Student: The target is the phage head-tail joining protein from Ligilactobacillus.

Target sequence: MRISAIDVGNIVKTLDEFDNTNTFIMREIPQTILESKKLPFAQITFLGNSPFDYASNFKRGELSESQIDIYVKDNKTGEKLTNSVEKALKNSDFEVYFTDFSTNYEYDFQVLRFRVRRYQIIK

Starting antibody Fv: VH: QVQLVQSGAEVKKPGASVKVSCKASGYTDEEELINWVRQAPGQGLEWMGDILIDDGETQYDKKFQGRVTMTRDTSISTAYMELSRLRSDDTAVYYCARDLVNEIFSDDGVVWGQGTTVTVSS VL: DIQMTQSPSFLSASVGDRVTITCRASQGVLKGLAWYQQKPEKAPKRLIYAASKLVSGVPSRFSGSGSGTEFTLTISSLQPEDFATYYCQQILLSPYTFGQGTKLEIK

Co-folded model of the target and the binder:
Amino acid sequence: MRISAIDVGNIVKTLDEFDNTNTFIMREIPQTILESKKLPFAQITFLGNSPFDYASNFKRGELSESQIDIYVKDNKTGEKLTNSVEKALKNSDFEVYFTDFSTNYEYDFQVLRFRVRRYQIIK
Amino acid sequence: QVQLVQSGAEVKKPGASVKVSCKASGYTDEEELINWVRQAPGQGLEWMGDILIDDGETQYDKKFQGRVTMTRDTSISTAYMELSRLRSDDTAVYYCARDLVNEIFSDDGVVWGQGTTVTVSS
Amino acid sequence: DIQMTQSPSFLSASVGDRVTITCRASQGVLKGLAWYQQKPEKAPKRLIYAASKLVSGVPSRFSGSGSGTEFTLTISSLQPEDFATYYCQQILLSPYTFGQGTKLEIK
Repeated sequence: MRISAIDVGNIVKTLDEFDNTNTFIMREIPQTILESKKLPFAQITFLGNSPFDYASNFKRGELSESQIDIYVKDNKTGEKLTNSVEKALKNSDFEVYFTDFSTNYEYDFQVLRFRVRRYQIIK
Repeated sequence: QVQLVQSGAEVKKPGASVKVSCKASGYTDEEELINWVRQAPGQGLEWMGDILIDDGETQYDKKFQGRVTMTRDTSISTAYMELSRLRSDDTAVYYCARDLVNEIFSDDGVVWGQGTTVTVSS
Repeated sequence: DIQMTQSPSFLSASVGDRVTITCRASQGVLKGLAWYQQKPEKAPKRLIYAASKLVSGVPSRFSGSGSGTEFTLTISSLQPEDFATYYCQQILLSPYTFGQGTKLEIK
């Protein structure tokens, strides 16, 4: 459910580094943000749903999946924010099932990625 | 700038249903999340659920699951909350409250409707 | 469900006083907390989000603090228009429960 991506974005906004001005939920990062190079900023993307109880041939529930992309200037800042994000998600219904740290060579940003999921009952 | 105007007060008998409307005035190109919150006389606020206007996805408090249905009609900028199998303890003021997905906590925080009084009495 | 408990339930104060209202969550909610003001027969108004971030247009005499399970709303110098009922709400985990409210009355 796309509402899960909103909940993920709101959890990110509980971190000191993020607010409404630098967190983009289910929308493209504005070109002005990319060009300003004012870091950090975050994007939340809804990835879709995955079946949970597949083996029963009865779809009892699904996992709603989202991606968090956090743009930082360097690996040191990335490591600090990784710890903050994981701590924030630990006290929520979301599970982190993938993390990655890479370079965006177009803008020379370091990009921290999380994929998170929450179980939801299907009616 | 944006205003939410709700439907008028309703008096219902136990076992009936009520459908409250919430009409948004003003244009936005931002994605909207409509919350429904109720308040029994002399009591505090109670979150019931929300609906994402773009695609109609909903989430409900378990307390209301199976009795509540939240819908919208985007052609008339209107959200609806329907509560079935009413009982006397459903007597409350029902509010709609709109957040913008990417501007949650902006200038006015959230925009509220004026509230709709629903009275359930035998 | 997360229970939100406000203290005090009732507070009597004079114009110019500094007042503090507390909100306690039954489990940790990080900074996923908002504060609301409600006047009689009016819809609530959000004052603070993310525990400490002031909504635009809210007077600077309002401030919030806290994280985890314990949160405070402070009014540094009470004004006549501040007499109202105040609610906290946790917004981390559905259902997004409210506290029971704190009624602030003129002394």

Tutor: All structures and binding outcomes here are computed, not measured.

Student: Numbering sequentially along each chain, the first variant has heavy-chain (HC) E30D and E31I. Glu30 forms a salt bridge with target Arg27, and Glu31 with target Arg2. Are these changes likely to hurt binding?

Tutor: No, they are predicted to help, and this becomes the template for further changes. HC Asp30 keeps its bridge and Ile31 rests against target Met26, though HC Leu52 loses target Ile6. A nonpolar neighbor may suit methionine, but neither change is tested alone.

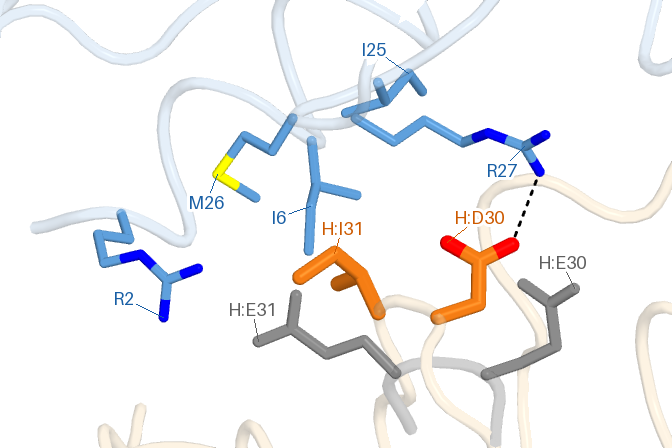
HC E30D and E31I, with old side chains gray, new ones orange, and target residues including Arg2, Met26 and Arg27 blue. The close-ups each come from a single predicted structure, whose polar contacts are dashed; some don't hold up in repeat predictions, and the text doesn't count them.

Student: HC Ile31 touches target Met26, and HC Leu52 touches target Arg2 and Ile3. How does I31V with L52N stack up against the template?

Tutor: Far behind in predicted binding. No reliable placement emerges, so there are no contacts to interpret. Shortening one side chain and making the other polar may remove useful packing.

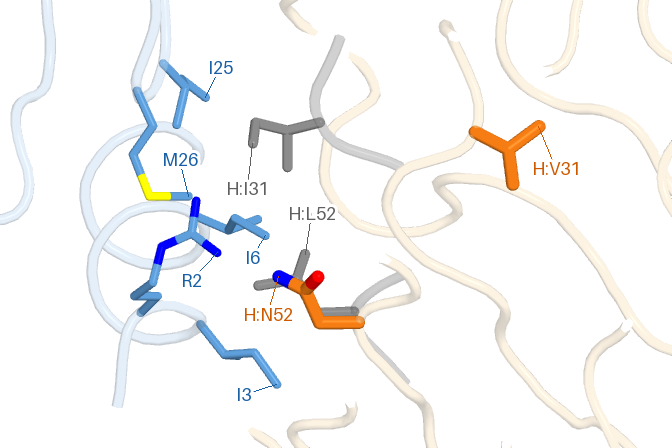
HC I31V and L52N, overlaid on the template's pose near target Arg2, Ile3 and Met26.

Student: Do HC D29F and light-chain (LC) Y96W make a stronger partner? Asp29 has no consistent target contact, while Tyr96 hydrogen-bonds to target Asp7.

Tutor: Yes, a stronger predicted partner, and both changes carry forward. Neither new residue holds a steady contact. Elsewhere, HC Asn102 and Phe105 gain target Lys13 and HC Ile104 gains target Asn10, while some contacts with target Ile3 and Ala88 disappear. The benefit may be indirect, through the third HC binding loop.

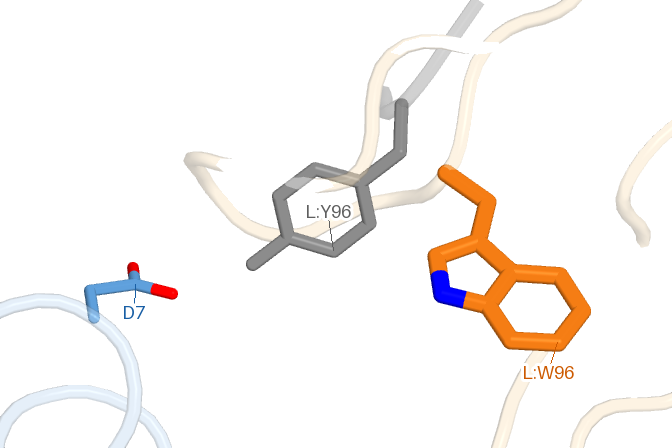
LC Y96W beside target Asp7.

Student: HC Asp54 pairs with target Arg2, and HC Ser106 grazes target Asn20. Would D54Y with S106N harm the interaction?

Tutor: Yes, the predicted harm is large, with no dependable binding arrangement. Losing a negative charge beside the arginine is a plausible cause, though S106N could contribute.

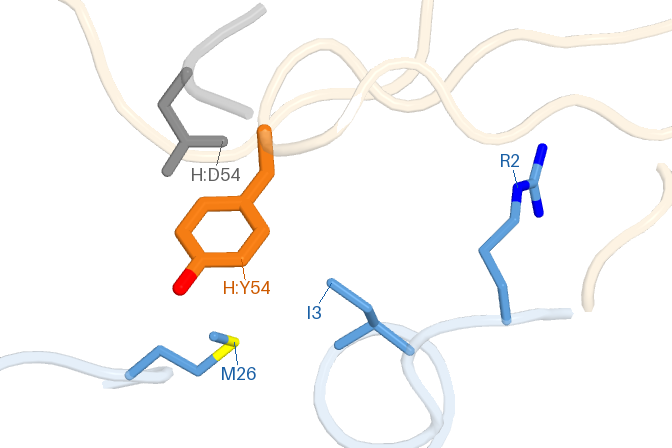
HC D54Y near target Arg2, Ile3 and Met26.

Student: How does HC D30F with LC L92Y compare? Asp30 now only brushes target Arg27, and Leu92 lies against target Asn10 and Ile11.

Tutor: It is predicted to trail the template badly. HC Phe30 skims target Arg2, while LC Tyr92 contacts target Ile11 and hydrogen-bonds to the backbone of target Ala88. The antibody shifts, losing the recently gained HC contacts with target Asn10 and Lys13. Accommodating the larger rings may cost more than the new bond provides.

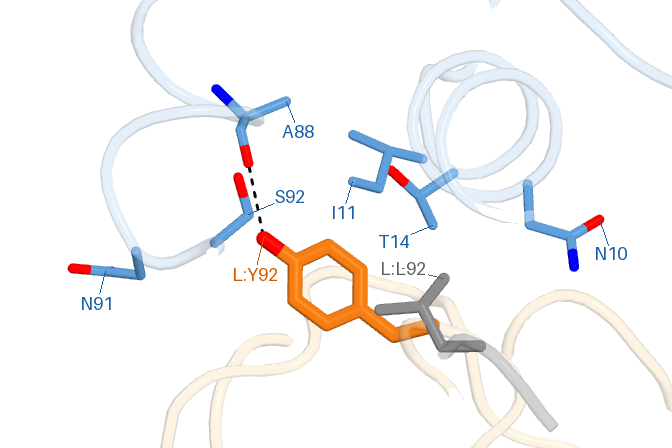
LC L92Y among target Asn10, Ile11, Thr14 and Ala88.

Student: HC D30E and I31E restore the starting glutamates, replacing a faint contact with target Arg27 and packing against target Met26. Is that a stronger partner?

Tutor: No, a much weaker one in the predictions. HC Glu31 regains its salt bridge to target Arg2, but HC Glu30 finds no steady partner. The antibody moves, losing contacts with target Lys13 and Thr14. An extra salt bridge apparently cannot make up for that changed seating.

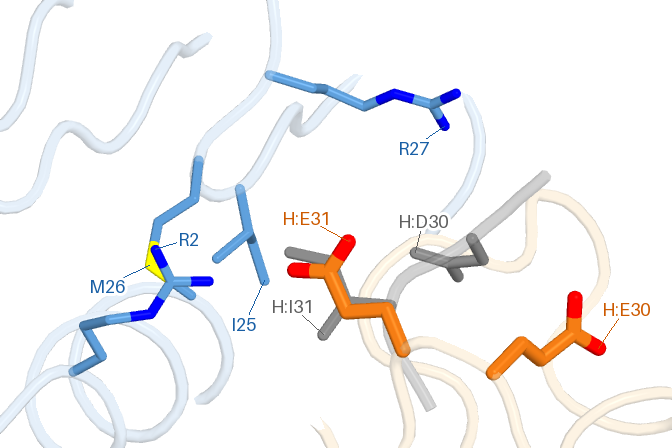
HC D30E and I31E near target Arg2, Met26 and Arg27.

Student: Is HC E57D with LC L92Q likely to hurt? Glu57 touches target Met1 and bonds to the backbone of target Arg2, while Leu92 meets target Asn10 and Ile11.

Tutor: Yes, modelled binding suffers greatly. HC Asp57 touches target Met1, bonds to its backbone and forms a salt bridge with target Lys123. LC Gln92 hardly reaches target Ile11 and Thr14. The pose changes, and HC Leu52 and Asp54 lose target Arg2. Shorter reach and reduced nonpolar packing could both matter.

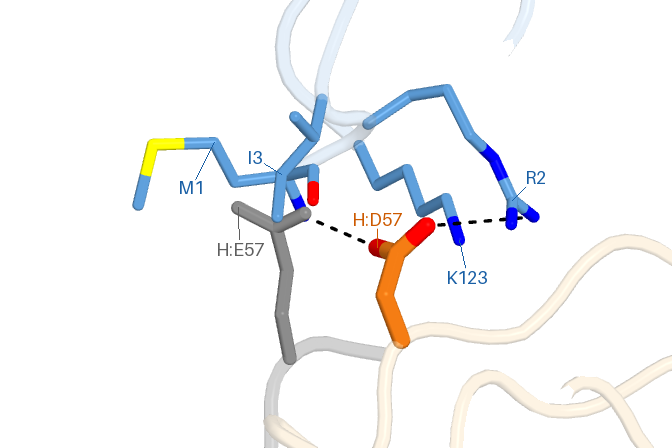
HC E57D with target Met1, Arg2, Ile3 and Lys123.

Student: HC Ile31 sits against target Met26, and HC Gln59 lightly touches target Met1 and Ile3. Where does I31L with Q59Y stand?

Tutor: Behind the template in predicted binding. HC Leu31 keeps target Met26 and HC Tyr59 packs against target Met1 and Arg2, but HC Leu33 loses target Ile3. The ring might disturb nearby packing, though the contacts give no clear explanation.

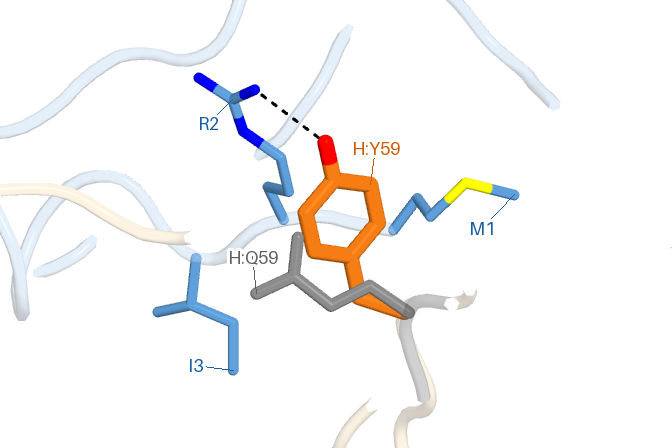
HC Q59Y beside target Met1, Arg2 and Ile3.

Student: Do LC K31S and L93R give the target a stronger partner? Lys31 contacts target Thr14, and Leu93 contacts target Asp7 and Ile11.

Tutor: No, a far weaker one is predicted, without a trustworthy pose. Serine may be too short, and arginine may suit the target's nonpolar Ile11 poorly despite the acid nearby.

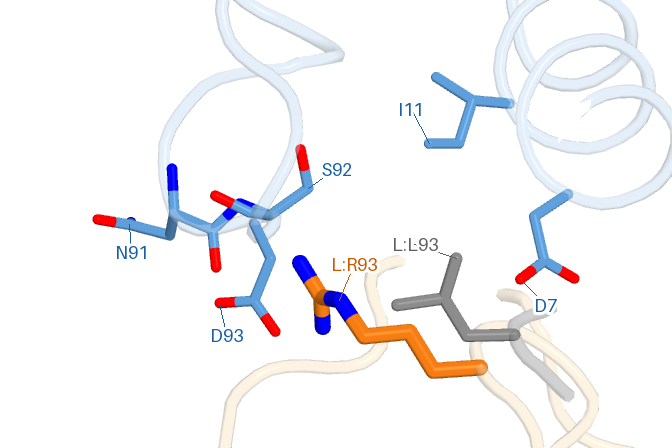
LC L93R, overlaid on the template's pose near target Asp7, Ile11 and Asp93.

Student: LC Ile91 just reaches target Asn10, and LC Trp96 has no stable contact. Would I91N with W96F hurt?

Tutor: No, it is expected to help, and this becomes the template. LC Asn91 hydrogen-bonds through its backbone to target Asn10, and LC Phe96 grazes target Asp7 and Asn10. HC Asp55, Glu57 and Glu103 gain contacts with target Arg2, Ile3 and Asn20, respectively. Since Asn91 uses its backbone, the pair may work by letting the loop settle better.

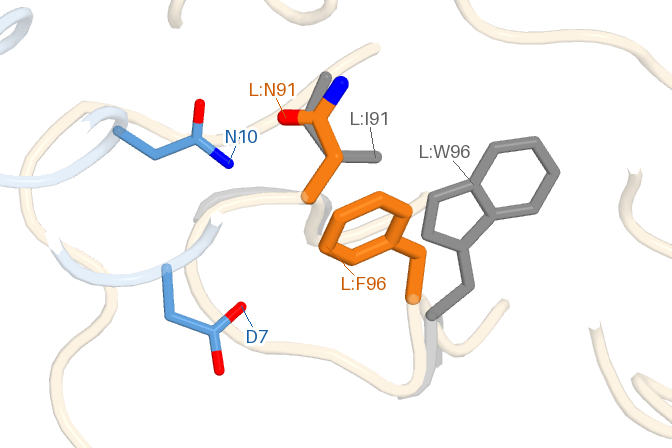
LC I91N and W96F beside target Asp7 and Asn10.

Student: How does HC N102M with E103L measure up? Asn102 hydrogen-bonds with target Lys13 and the backbone of target Ile25, and packs against target Ile25 and Arg27. Glu103 touches and hydrogen-bonds to target Asn20.

Tutor: Far below the template, with no convincing complex predicted. Nonpolar side chains probably cannot replace the hydrogen bonding at this target strand and its neighboring loop.

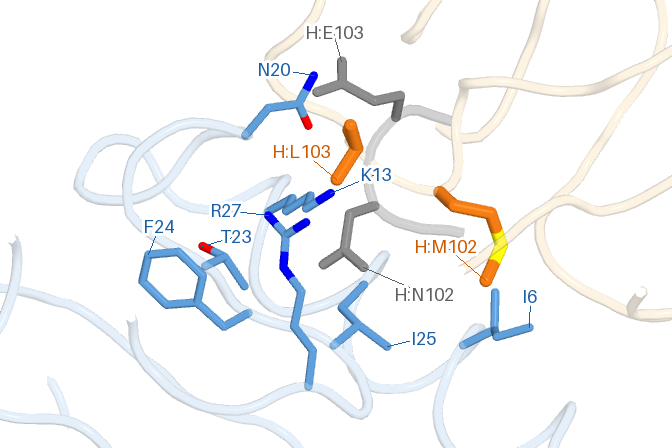
HC N102M and E103L, overlaid on the template's pose near target Lys13, Asn20, Ile25 and Arg27.

Student: Does HC E57R with LC L92H strengthen binding? Glu57 bonds to the target backbone at Arg2 and Ile3, while Leu92 engages target Asn10 and Ile11.

Tutor: No, predicted binding is much weaker, and the placement is uncertain. A positive charge near target Arg2 may be repelled, and histidine may replace leucine's packing poorly.

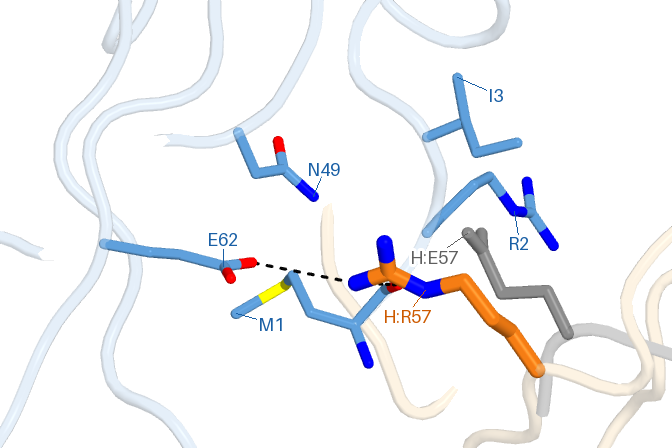
HC E57R near target Met1, Arg2 and Ile3.

Student: HC Ile104 leans on target Asn10, and LC Phe96 brushes target Asp7 and Asn10. Is I104P with F96Y likely to do damage?

Tutor: Yes, substantial damage is predicted. LC Tyr96 recovers its hydrogen bond to target Asp7, but HC Pro104 only skims target Arg27. The antibody repositions, breaking the bonds from HC Asn102 to target Lys13 and HC Glu103 to target Asn20. Proline's constrained backbone may reshape that loop.

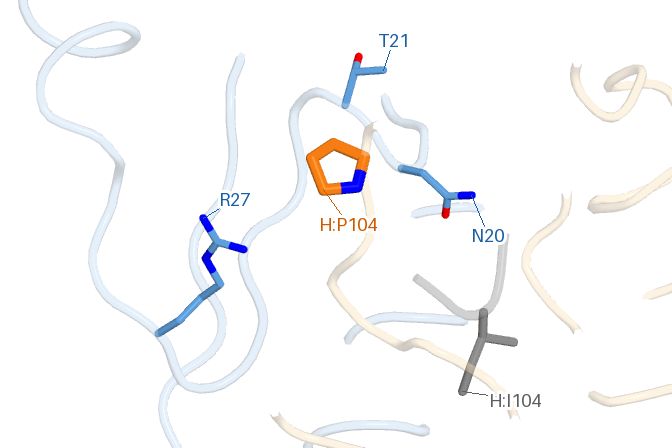
HC I104P near target Asn20, Thr21 and Arg27, with the template overlaid on the variant's pose.

Student: How does HC E57L with LC N91T fare? Glu57 bonds to the backbone of target Arg2 and Ile3, and Asn91's backbone bonds to target Asn10.

Tutor: It falls far behind in the predictions. HC Leu57 packs against target Met1 and Ile3, while LC Thr91 has no lasting contact. In the shifted complex, target Arg2 pairs with HC Asp50 and loses HC Asp54. The missing hydrogen bonds may have helped hold the orientation.

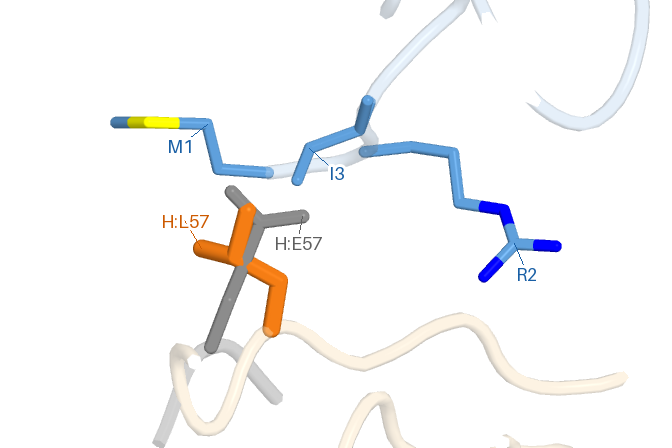
HC E57L beside target Met1, Arg2 and Ile3.

Student: Do LC S94G and F96L make a stronger partner? Ser94 touches target Ile3 and bonds through its backbone to target Asp7. Phe96 lightly meets target Asp7 and Asn10.

Tutor: No, a much weaker one is expected. LC Gly94 keeps the bond but loses the packing, and LC Leu96 makes no consistent contact. HC Leu33 and Glu57 also lose target Ile3. Smaller side chains and glycine's flexibility may loosen this region.

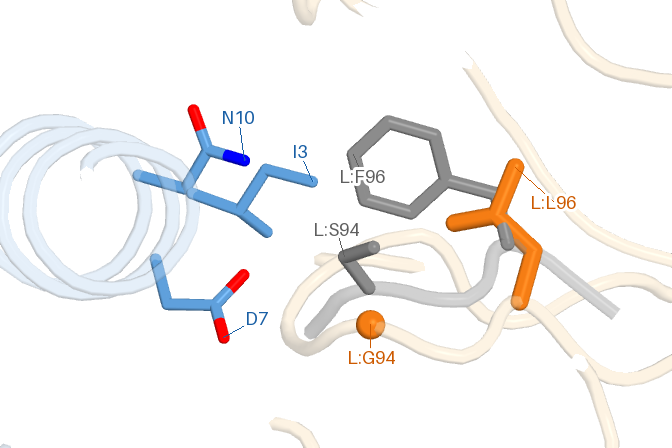
LC S94G and F96L near target Ile3, Asp7 and Asn10.

Student: Which design comes out best overall?

Tutor: The one carrying HC D29F, E30D and E31I with LC I91N and Y96F, predicted to bind far better than the start.

Its sequence: VH: QVQLVQSGAEVKKPGASVKVSCKASGYTFDIELINWVRQAPGQGLEWMGDILIDDGETQYDKKFQGRVTMTRDTSISTAYMELSRLRSDDTAVYYCARDLVNEIFSDDGVVWGQGTTVTVSS VL: DIQMTQSPSFLSASVGDRVTITCRASQGVLKGLAWYQQKPEKAPKRLIYAASKLVSGVPSRFSGSGSGTEFTLTISSLQPEDFATYYCQQNLLSPFTFGQGTKLEIK

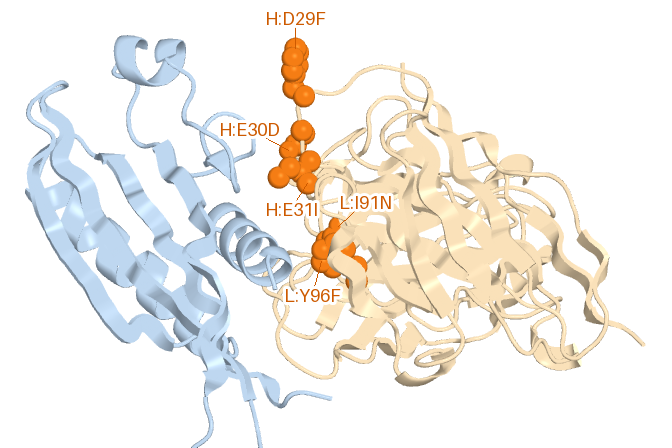
The final complex, with the target pale blue, the antibody pale orange and side chains differing from the start as orange spheres.

Student: What does this target want from a binder?

Tutor: The predictions favor acids around target Arg2: HC Asp54 and Asp55 for salt bridges, and Glu57 for bonds to the target backbone. They favor nonpolar packing alongside, with HC Ile31 on target Met26, HC Leu33 on target Ile3, and HC Leu52 and Val101 on target Ile6.

Polar HC Asn102 and Glu103 supply hydrogen bonds at target Ile25 and Asn20. The target's helical face from Asp7 to Thr14 takes hydrophobic HC Ile104 and Phe105 and LC Leu30, Leu92 and Leu93, plus backbone bonds from LC Asn91, Leu92 and Ser94. LC Lys31 offers a positive charge to target Asp16.

Because the changes come in pairs, individual preferences remain inferences. Still, the predictions argue against replacing HC Asp54 or Glu57, putting polar or bulky residues at LC 92 and 93, shrinking LC 94 and 96 together, or introducing proline at HC 104. They favor preserving the whole contact network over gaining one bond that displaces it.